The target is a DinB family protein from Actinomycetes.

Target sequence: MPTIAWLTWHIGWWWSVATDHAEGRPARQRTEVGWPGEGATVGWLRDLRAGWLAYLDRLTDADLDAAASFPWPADSGHPVAHLLGWVNAELMKNAAEIGQLRLLRAAQAP

Starting binder: RRRRILAHAKNLKSFLKFLLEEIFENLDKILNGSDDDDAEGFFEDIEEIFEDLIEAFDDDDDFIEFFFEFFRDA

Modelled complex:
């Protein structure tokens, strides 16, 4: 079962690697995305979000139809629009999982 | 609820950016431990965002199929 620490790391991983691919950089490996600890997590995610949003701001409507090379191979037929939607889907799933874990812990109060 | 910009259709990027910001705002609240009384509001907001994301790709059967498989297993 994923922990809140893992879920927040996973959100950060998505933005880190998706931005690397989107900007043509060599993508970071999983071991290169370090979780900064509970107290630093929100700030870290906010910084990664800002980088991803900056990429979105540079896209044109035509760019959304271009072939995406991540998370699918470039010849898969998936456009950049699918990458954008999928980053949202992953974020939304992990956010809901964090909320469920918070509810579960509240129900188990000491 | 908030008026969605999906009805305008020609700004998919702006709509996805809006949804991402809404998801993170809700996440920020829950991570900071801000308010157990707001848990139902959190899930209501998440459900709305889920519906909005589906609407953003309403005519895209490949994305929608992939999306439902992803959330069905969750």
């Amino acid at each position: 079962m994923p922990t809140i620490a893992w879920l927040t790391w996973h959100i950060g991983w998505w933005w880190s690697v998706a931005t690397d691919h989107a900007e043509g950089r060599p993508a970071r490996q999983r071991t290169e995305v370090g979780w900064p600890g509970e107290g630093a997590t929100v700030g870290w995610l906010r910084d990664l979000r800002a980088g991803w949003l900056a990429y979105l701001d540079r896209l044109t409507d035509a760019d959304l139809d271009a072939a995406a090379s991540f998370p699918w191979p470039a010849d898969s037929g998936h456009p950049v629009a699918h990458l954008l939607g999928w980053v949202n889907a992953e974020l939304m799933k992990n956010a809901a999982e964090i909320g469920q874990l918070r509810l579960l812990r509240a129900a188990q109060a000491p | 609820r908030r008026r969605r910009i999906l009805a305008h259709a020609k700004n998919l990027k702006s709509f996805l950016k809006f949804l991402l910001e809404e998801i993170f705002e809700n996440l920020d609240k829950i991570l900071n431990g801000s308010d157990d009384d707001d848990a139902e509001g959190f899930f209501e907001d998440i459900e709305e965002i889920f519906e909005d994301l589906i609407e953003a790709f309403d005519d895209d059967d490949d994305f929608i199929e992939f999306f439902f498989e992803f959330f069905r297993d969750a």

Nothing here is assayed: every structure and every effect on binding is a model's prediction.

Q: The first trial makes K10W+F24L+F67V in the starting binder, our initial parent. Binder K10 grazes target D61, F24 on helix 2 lies against target W15, L45, R46 and R49, and F67 on helix 4 meets target W86, A89 and M92. What is the expected affinity change?

A: A predicted decrease, so the parent stays, as it does unless a trial improves on it. W10 finds no lasting partner, L24 keeps only target W15 and R49, and V67 only W86. The smaller side chains probably cover too little surface.

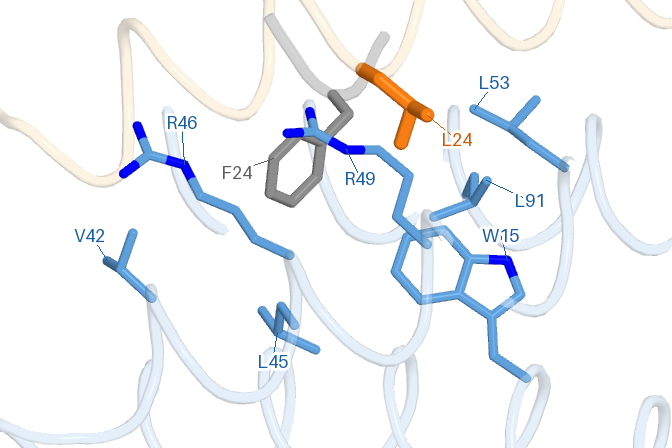
Binder F24L near target W15, L45, R46 and R49, with the old side chain gray, the new one orange and target residues blue. Only one of the repeated predictions is pictured each time, with dashes for its possible hydrogen bonds; the text follows the consensus of the predictions, so the two can differ.

Q: In F24S+F57W, binder F24 is that same ring, and F57 on helix 3 rests on target A81, H82 and G85. Would ordering this give a better binder?

A: No, a far worse one is predicted. No reliable bound structure emerges. Serine may leave the patch around target W15 bare, or tryptophan may be too bulky.

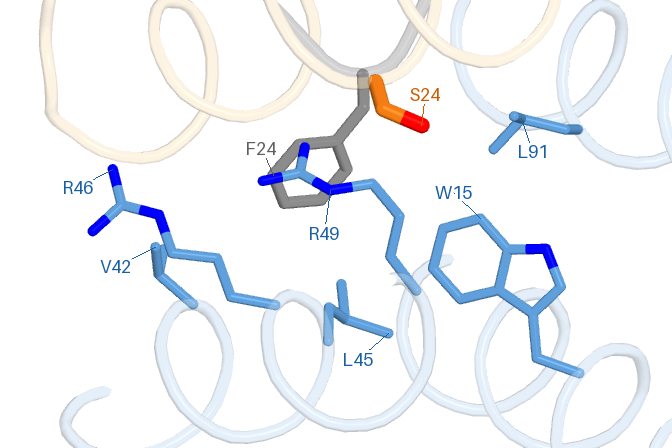
Binder F24S near target W15, L45, R46 and R49.

Q: Consider L12D+I49E+D60N. Binder L12 touches target L64, I49 touches target M92, and D60, in a loop, hydrogen-bonds to target H82. Does the binder become less sticky?

A: Yes, much less sticky in the prediction, with no trustworthy placement on the target. Putting two acids against greasy residues is a plausible cause, though D60N may contribute.

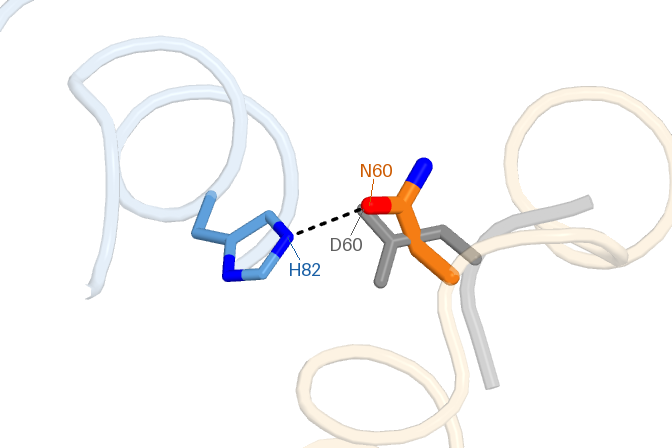
Binder D60N beside target H82.

Q: Take G33S+A39I+F66Q. Binder G33, in a loop, brushes target R102, A39 on helix 3 touches target L103, and F66 on helix 4 lies against target W72 and W86. Is this bad news for binding?

A: No, good news: predicted binding rises, and this becomes the parent. S33 makes a backbone hydrogen bond with target R102, I39 reaches both R102 and L103, and Q66 keeps only W86. A closer fit around R102 may explain the gain, but no substitution is tested alone.

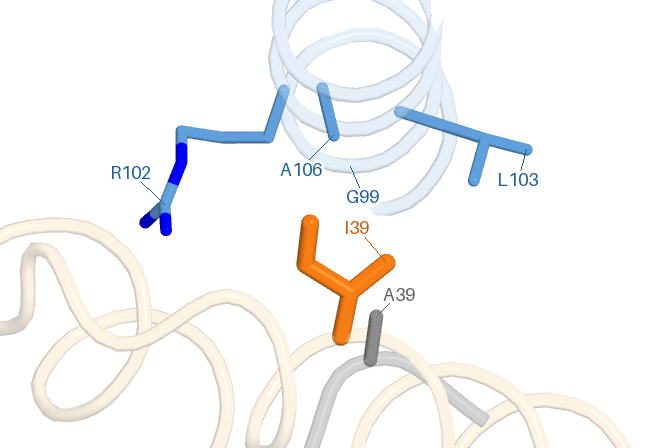
Binder A39I near target G99, R102, L103 and A106.

Q: In L31Q+L53F, binder L31 on helix 2 sits against target T8 and V42, and binder L53 on helix 3 against target N88 and M92. How is affinity expected to change?

A: It is predicted to fall. Q31 only skims its neighbors, F53 trades target N88 for G85, and binder D36 loses a salt bridge to target R102. Glutamine probably fills this largely nonpolar corner less well than leucine.

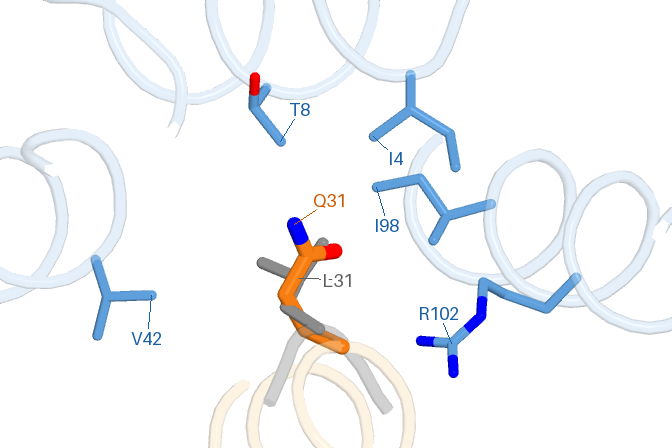
Binder L31Q near target T8, V42, I98 and R102.

Q: For F24K+N32M, binder F24 covers the patch around target W15, while N32 on helix 2 hardly reaches target V42. Would this be a better binder to order?

A: No, the model expects a far worse one and cannot dock it with confidence. Lysine would remove the ring and bring positive charge near target R46 and R49, a likely mismatch.

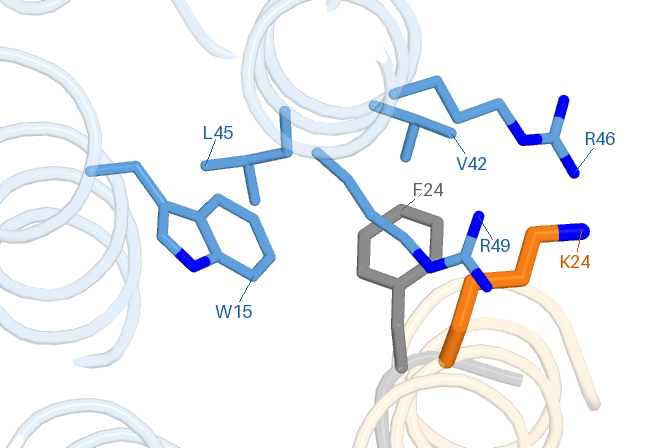
Binder F24K near target W15, R46 and R49.

Q: Now try N11R+F24Q+F67M. Binder N11 grazes target D61, F24 covers the target's W15 patch, and F67 touches target A89 and M92. Does stickiness drop?

A: Yes, the variant is predicted to be less sticky. R11 has no stable partner, M67 meets target W86 and A89, and Q24 touches only target V42. Binder L20 also loses target W15, R49 and N88, suggesting that the ring helps seat its neighbors.

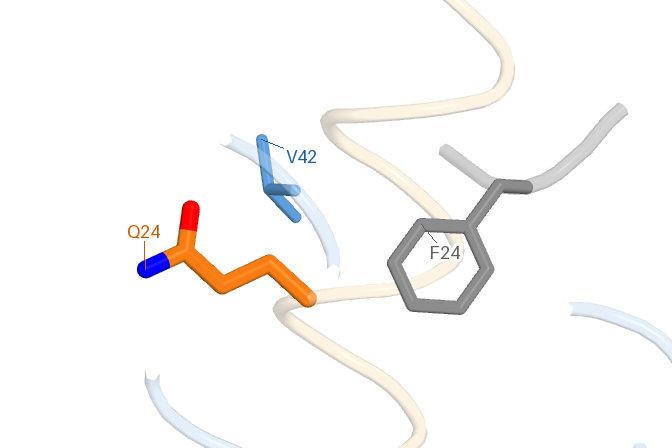
Binder F24Q near target V42, with the old binder overlaid on the new pose.

Q: K13F+K17F+I30Y changes helix 2. Binder K13 hydrogen-bonds to the backbone of target L56 and L59, K17 forms a salt bridge with target D57, and I30 touches target R102 and makes a backbone hydrogen bond with it. Is that bad news?

A: Yes, predicted binding suffers badly. Y30 keeps target R102, but the binder shifts, and F13 and F17 move onto the W15 and R49 patch. The lysines' polar bonds may help hold the helix in register.

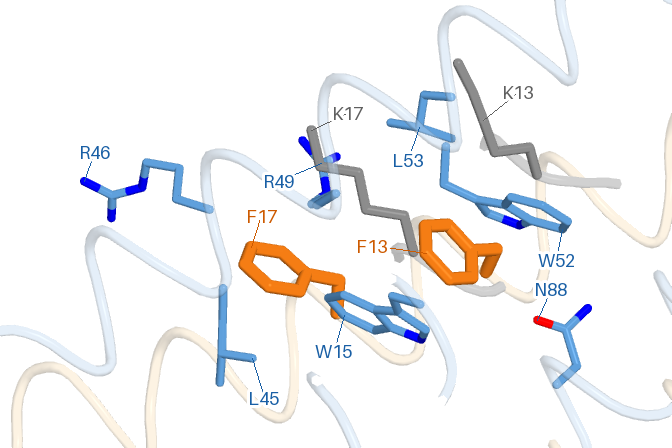
Binder K13F+K17F near target W15, R49, W52 and L53, with the old binder overlaid on the new pose.

Q: In K17E+Q66H, binder K17 pairs with target D57 and Q66 touches target W86. What affinity change should we expect?

A: A decrease is predicted. H66 still touches target W86, while E17 leans on target L53 and L56 and sits close to D57. Turning a salt bridge into repulsion is the likelier cause.

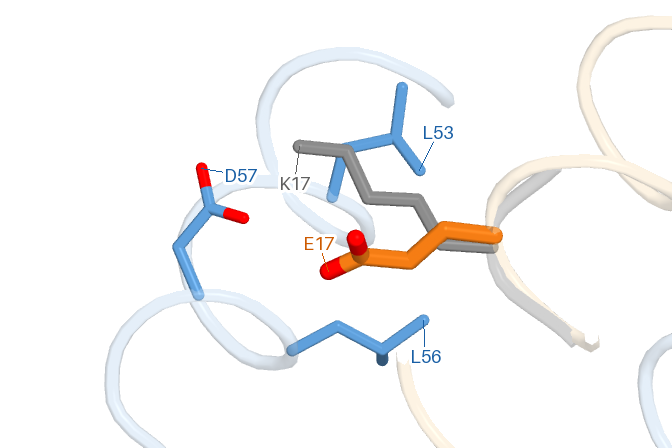
Binder K17E near target L53, L56 and D57.

Q: Take K13Y+L31V+F63Q. Binder K13 bonds to the target backbone, L31 touches target T8 and V42, and F63 on helix 4 lies over target H82, G85 and W86. Would ordering this improve on the parent?

A: No, it is predicted to be much worse, and its position on the target is uncertain. Three separate footholds change together, so the blame cannot be assigned.

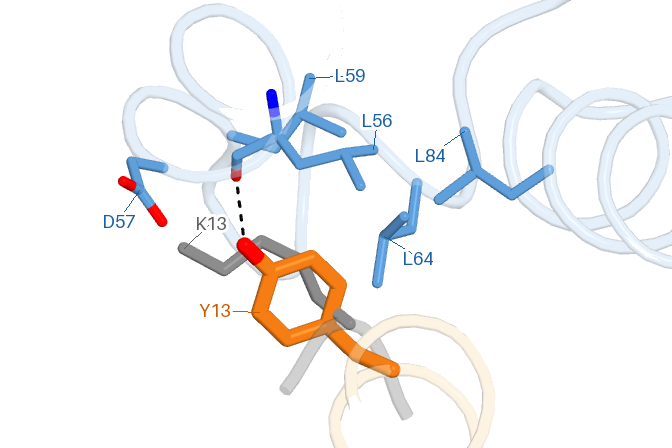
Binder K13Y near target L56, D57 and L59.

Q: With F24Y+F70H, binder F24 occupies the target's W15 patch, and F70 on helix 4 spans target W86, A89, E90 and K93. Does the binder become less sticky?

A: Yes, less sticky according to the model. Y24 keeps most of the patch but loses target R46. H70 hydrogen-bonds to target E90 but gives up A89 and K93. The new bond apparently does not repay the lost packing.

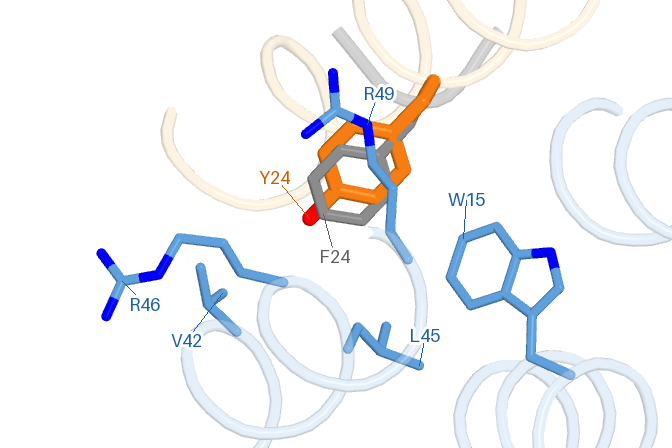
Binder F24Y near target W15, L45, R46 and R49.

Q: In L31V+D60E+F67K, binder L31 touches target T8 and V42, D60 bonds to target H82, and F67 meets target A89 and M92. Does this spell trouble for binding?

A: Yes, predicted binding falls sharply. E60 preserves its bond, but V31 gives up target T8 and V42 for a backbone hydrogen bond with R102. K67 forms a salt bridge with target E90, yet lies near the like-charged K93. Lost hydrophobic contact probably outweighs the new bonds.

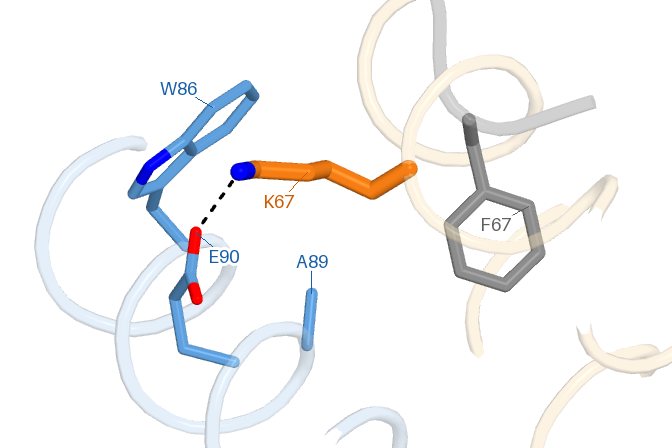
Binder F67K near target W86, A89 and E90, with the old binder overlaid on the new pose.

Q: Consider I39V+F70Y+F71Y. Binder I39 touches target R102 and L103, F70 spans target W86, A89, E90 and K93, and F71 on helix 4 meets target A89, M92 and K93. Which way is affinity expected to move?

A: Down, in the prediction. V39 keeps both partners, Y70 hydrogen-bonds to target E90, and Y71 to the backbone of target A89 and K93. Neither ring now packs against A89, but the contacts do not clearly explain the decline.

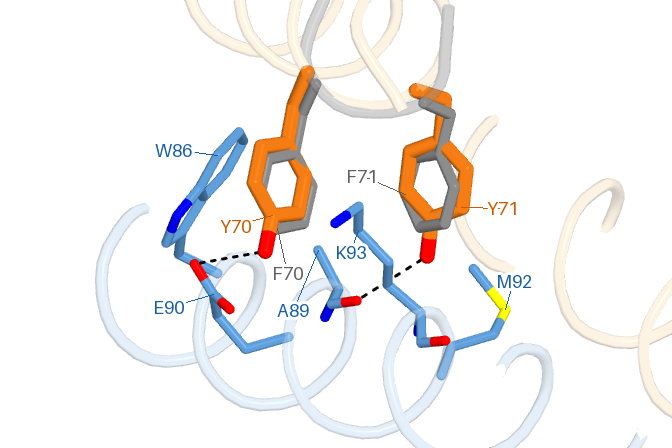
Binder F70Y+F71Y near target W86, A89, E90, M92 and K93.

Q: In D28E+Q66M, binder D28 on helix 2 forms a salt bridge with target R46, and Q66 touches target W86. Would ordering this give a better binder?

A: Yes, a better binder is predicted, and it becomes the parent. E28 keeps the bridge and adds target V42, while M66 reaches target W72, H78 and W86. The longer acid and the flexible, nonpolar methionine, which suits aromatic neighbors, could each help.

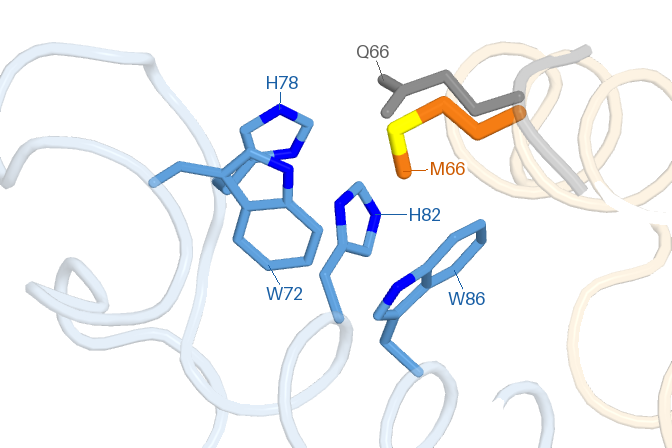
Binder Q66M near target W72, H78 and W86.

Q: For F57L+F63A, binder F57 rests on target A81 and G85, and F63 on target H82, G85 and W86. Is stickiness reduced?

A: Yes, predicted stickiness drops greatly. L57 has no persistent contact, and A63 retains only target H82. Target A81 and G85 offer almost no side chain, so large rings are probably needed to reach this surface.

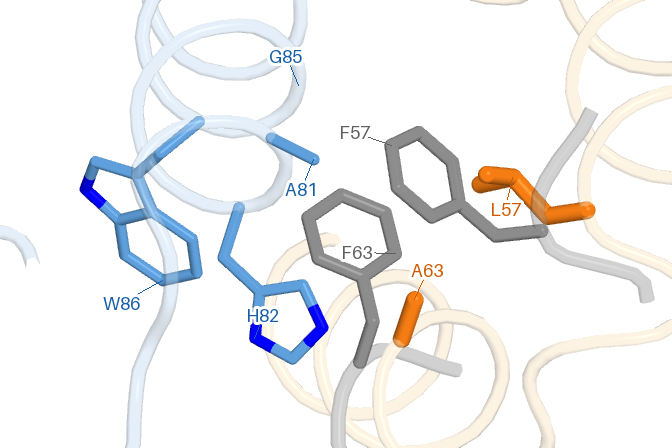
Binder F57L+F63A near target A81, H82, G85 and W86.

Q: In K17N+F24M, binder K17 pairs with target D57, and F24 lies against target W15, L45, R46 and R49. Is this bad news for binding?

A: Yes, binding is predicted to suffer. N17 touches target L53 but makes no salt bridge, and M24 loses target R46. Either the missing charge or the missing ring could be responsible.

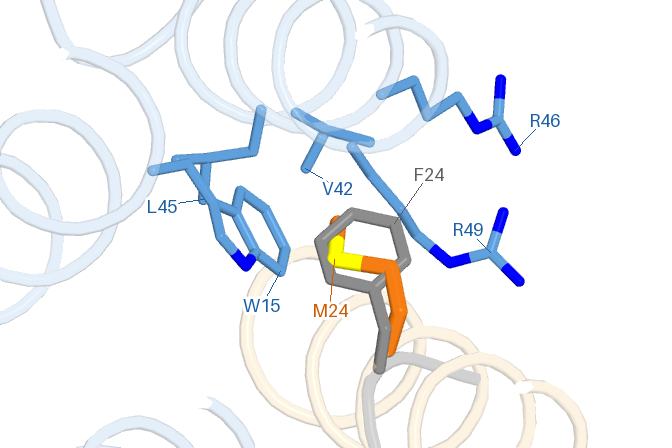
Binder F24M near target W15, L45, R46 and R49.

Q: Take L12V+L31A+F63V. Binder L12 now only brushes target L64 and A81, L31 touches target T8 and V42, and F63 covers target H82, G85 and W86. What is the expected affinity change?

A: A large predicted decrease. V12 has no regular partner, A31 keeps just a backbone hydrogen bond with target R102, and V63 only target H82. All three remain nonpolar, which suggests that size matters too.

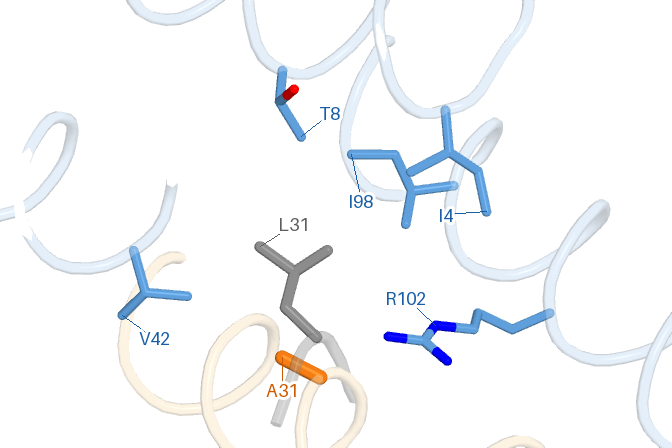
Binder L31A near target T8, V42, I98 and R102.

Q: In R1N+N32Q, binder R1 has no lasting contact with the target, and N32 hardly reaches target V42. Would this be a better binder to order?

A: Yes, the model expects a better one, and it becomes the parent. N1 also makes no lasting contact, Q32 settles against target V42, and binder I30 regains its packing on target R102. Glutamine's extra reach may help, although an effect of R1N cannot be excluded.

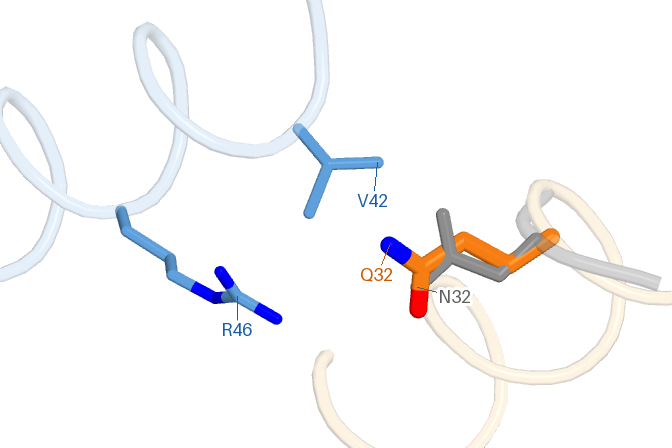
Binder N32Q near target V42 and R46.

Q: With F43V+M66Q+F71L, binder F43 on helix 3 lies on target G99 and Q100, M66 on target W72, H78 and W86, and F71 on target A89, M92 and K93. Does the binder become less sticky?

A: Yes, far less sticky in the prediction. V43 trades target Q100 for L103, Q66 hydrogen-bonds to target W72 and H78, and L71 loses steady contact. Glutamine at 66 appeared in an earlier improvement, so the two lost rings are the stronger suspects.

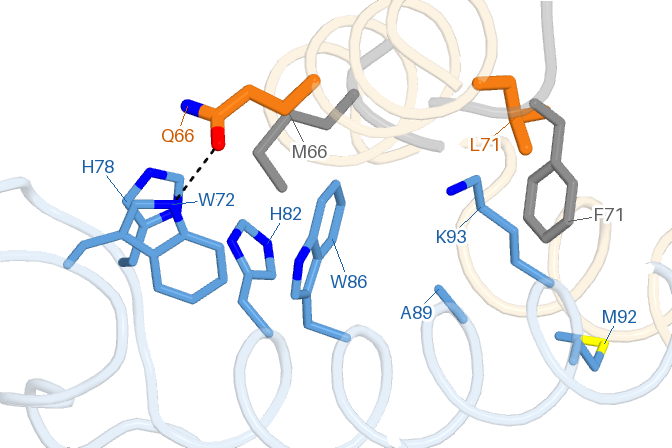
Binder M66Q+F71L near target W72, H78, W86, A89, M92 and K93.

The best design overall carries R1N+D28E+N32Q+G33S+A39I+F66M relative to the start. It is predicted to bind far better, with a confidently modelled interface.

Final binder: NRRRILAHAKNLKSFLKFLLEEIFENLEKILQSSDDDDIEGFFEDIEEIFEDLIEAFDDDDDFIEMFFEFFRDA

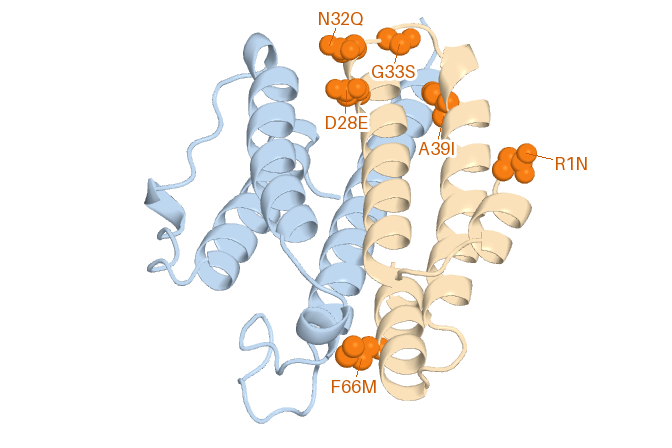
The final complex, with the target pale blue, the binder pale orange and side chains that differ from the start as orange spheres.

The predictions favor a broad hydrophobic face built from binder helices 2 to 4, though every trial combines substitutions, so preferences at single positions are inferred. Binder position 24 favors phenylalanine against target W15, L45, R46 and R49, and every variant replacing it fares worse. Binder F57 and F63 cover the surface around target G85, F67, F70 and F71 surround target A89, and F43 lies over target G99. Leucine suits binder position 31, beside target T8 and V42.

Around this core, the predictions favor binder K13 bonding to the target backbone, K17 pairing with target D57, and E28 with target R46. Longer reach at the edges accompanies the gains: binder Q32 against target V42, S33 and I39 by target R102, and M66 among target W72, H78 and W86. The changes to avoid are shrinking the core side chains, trading their packing for polar bonds, placing like charges together, and replacing the helix 2 lysines with aromatic rings.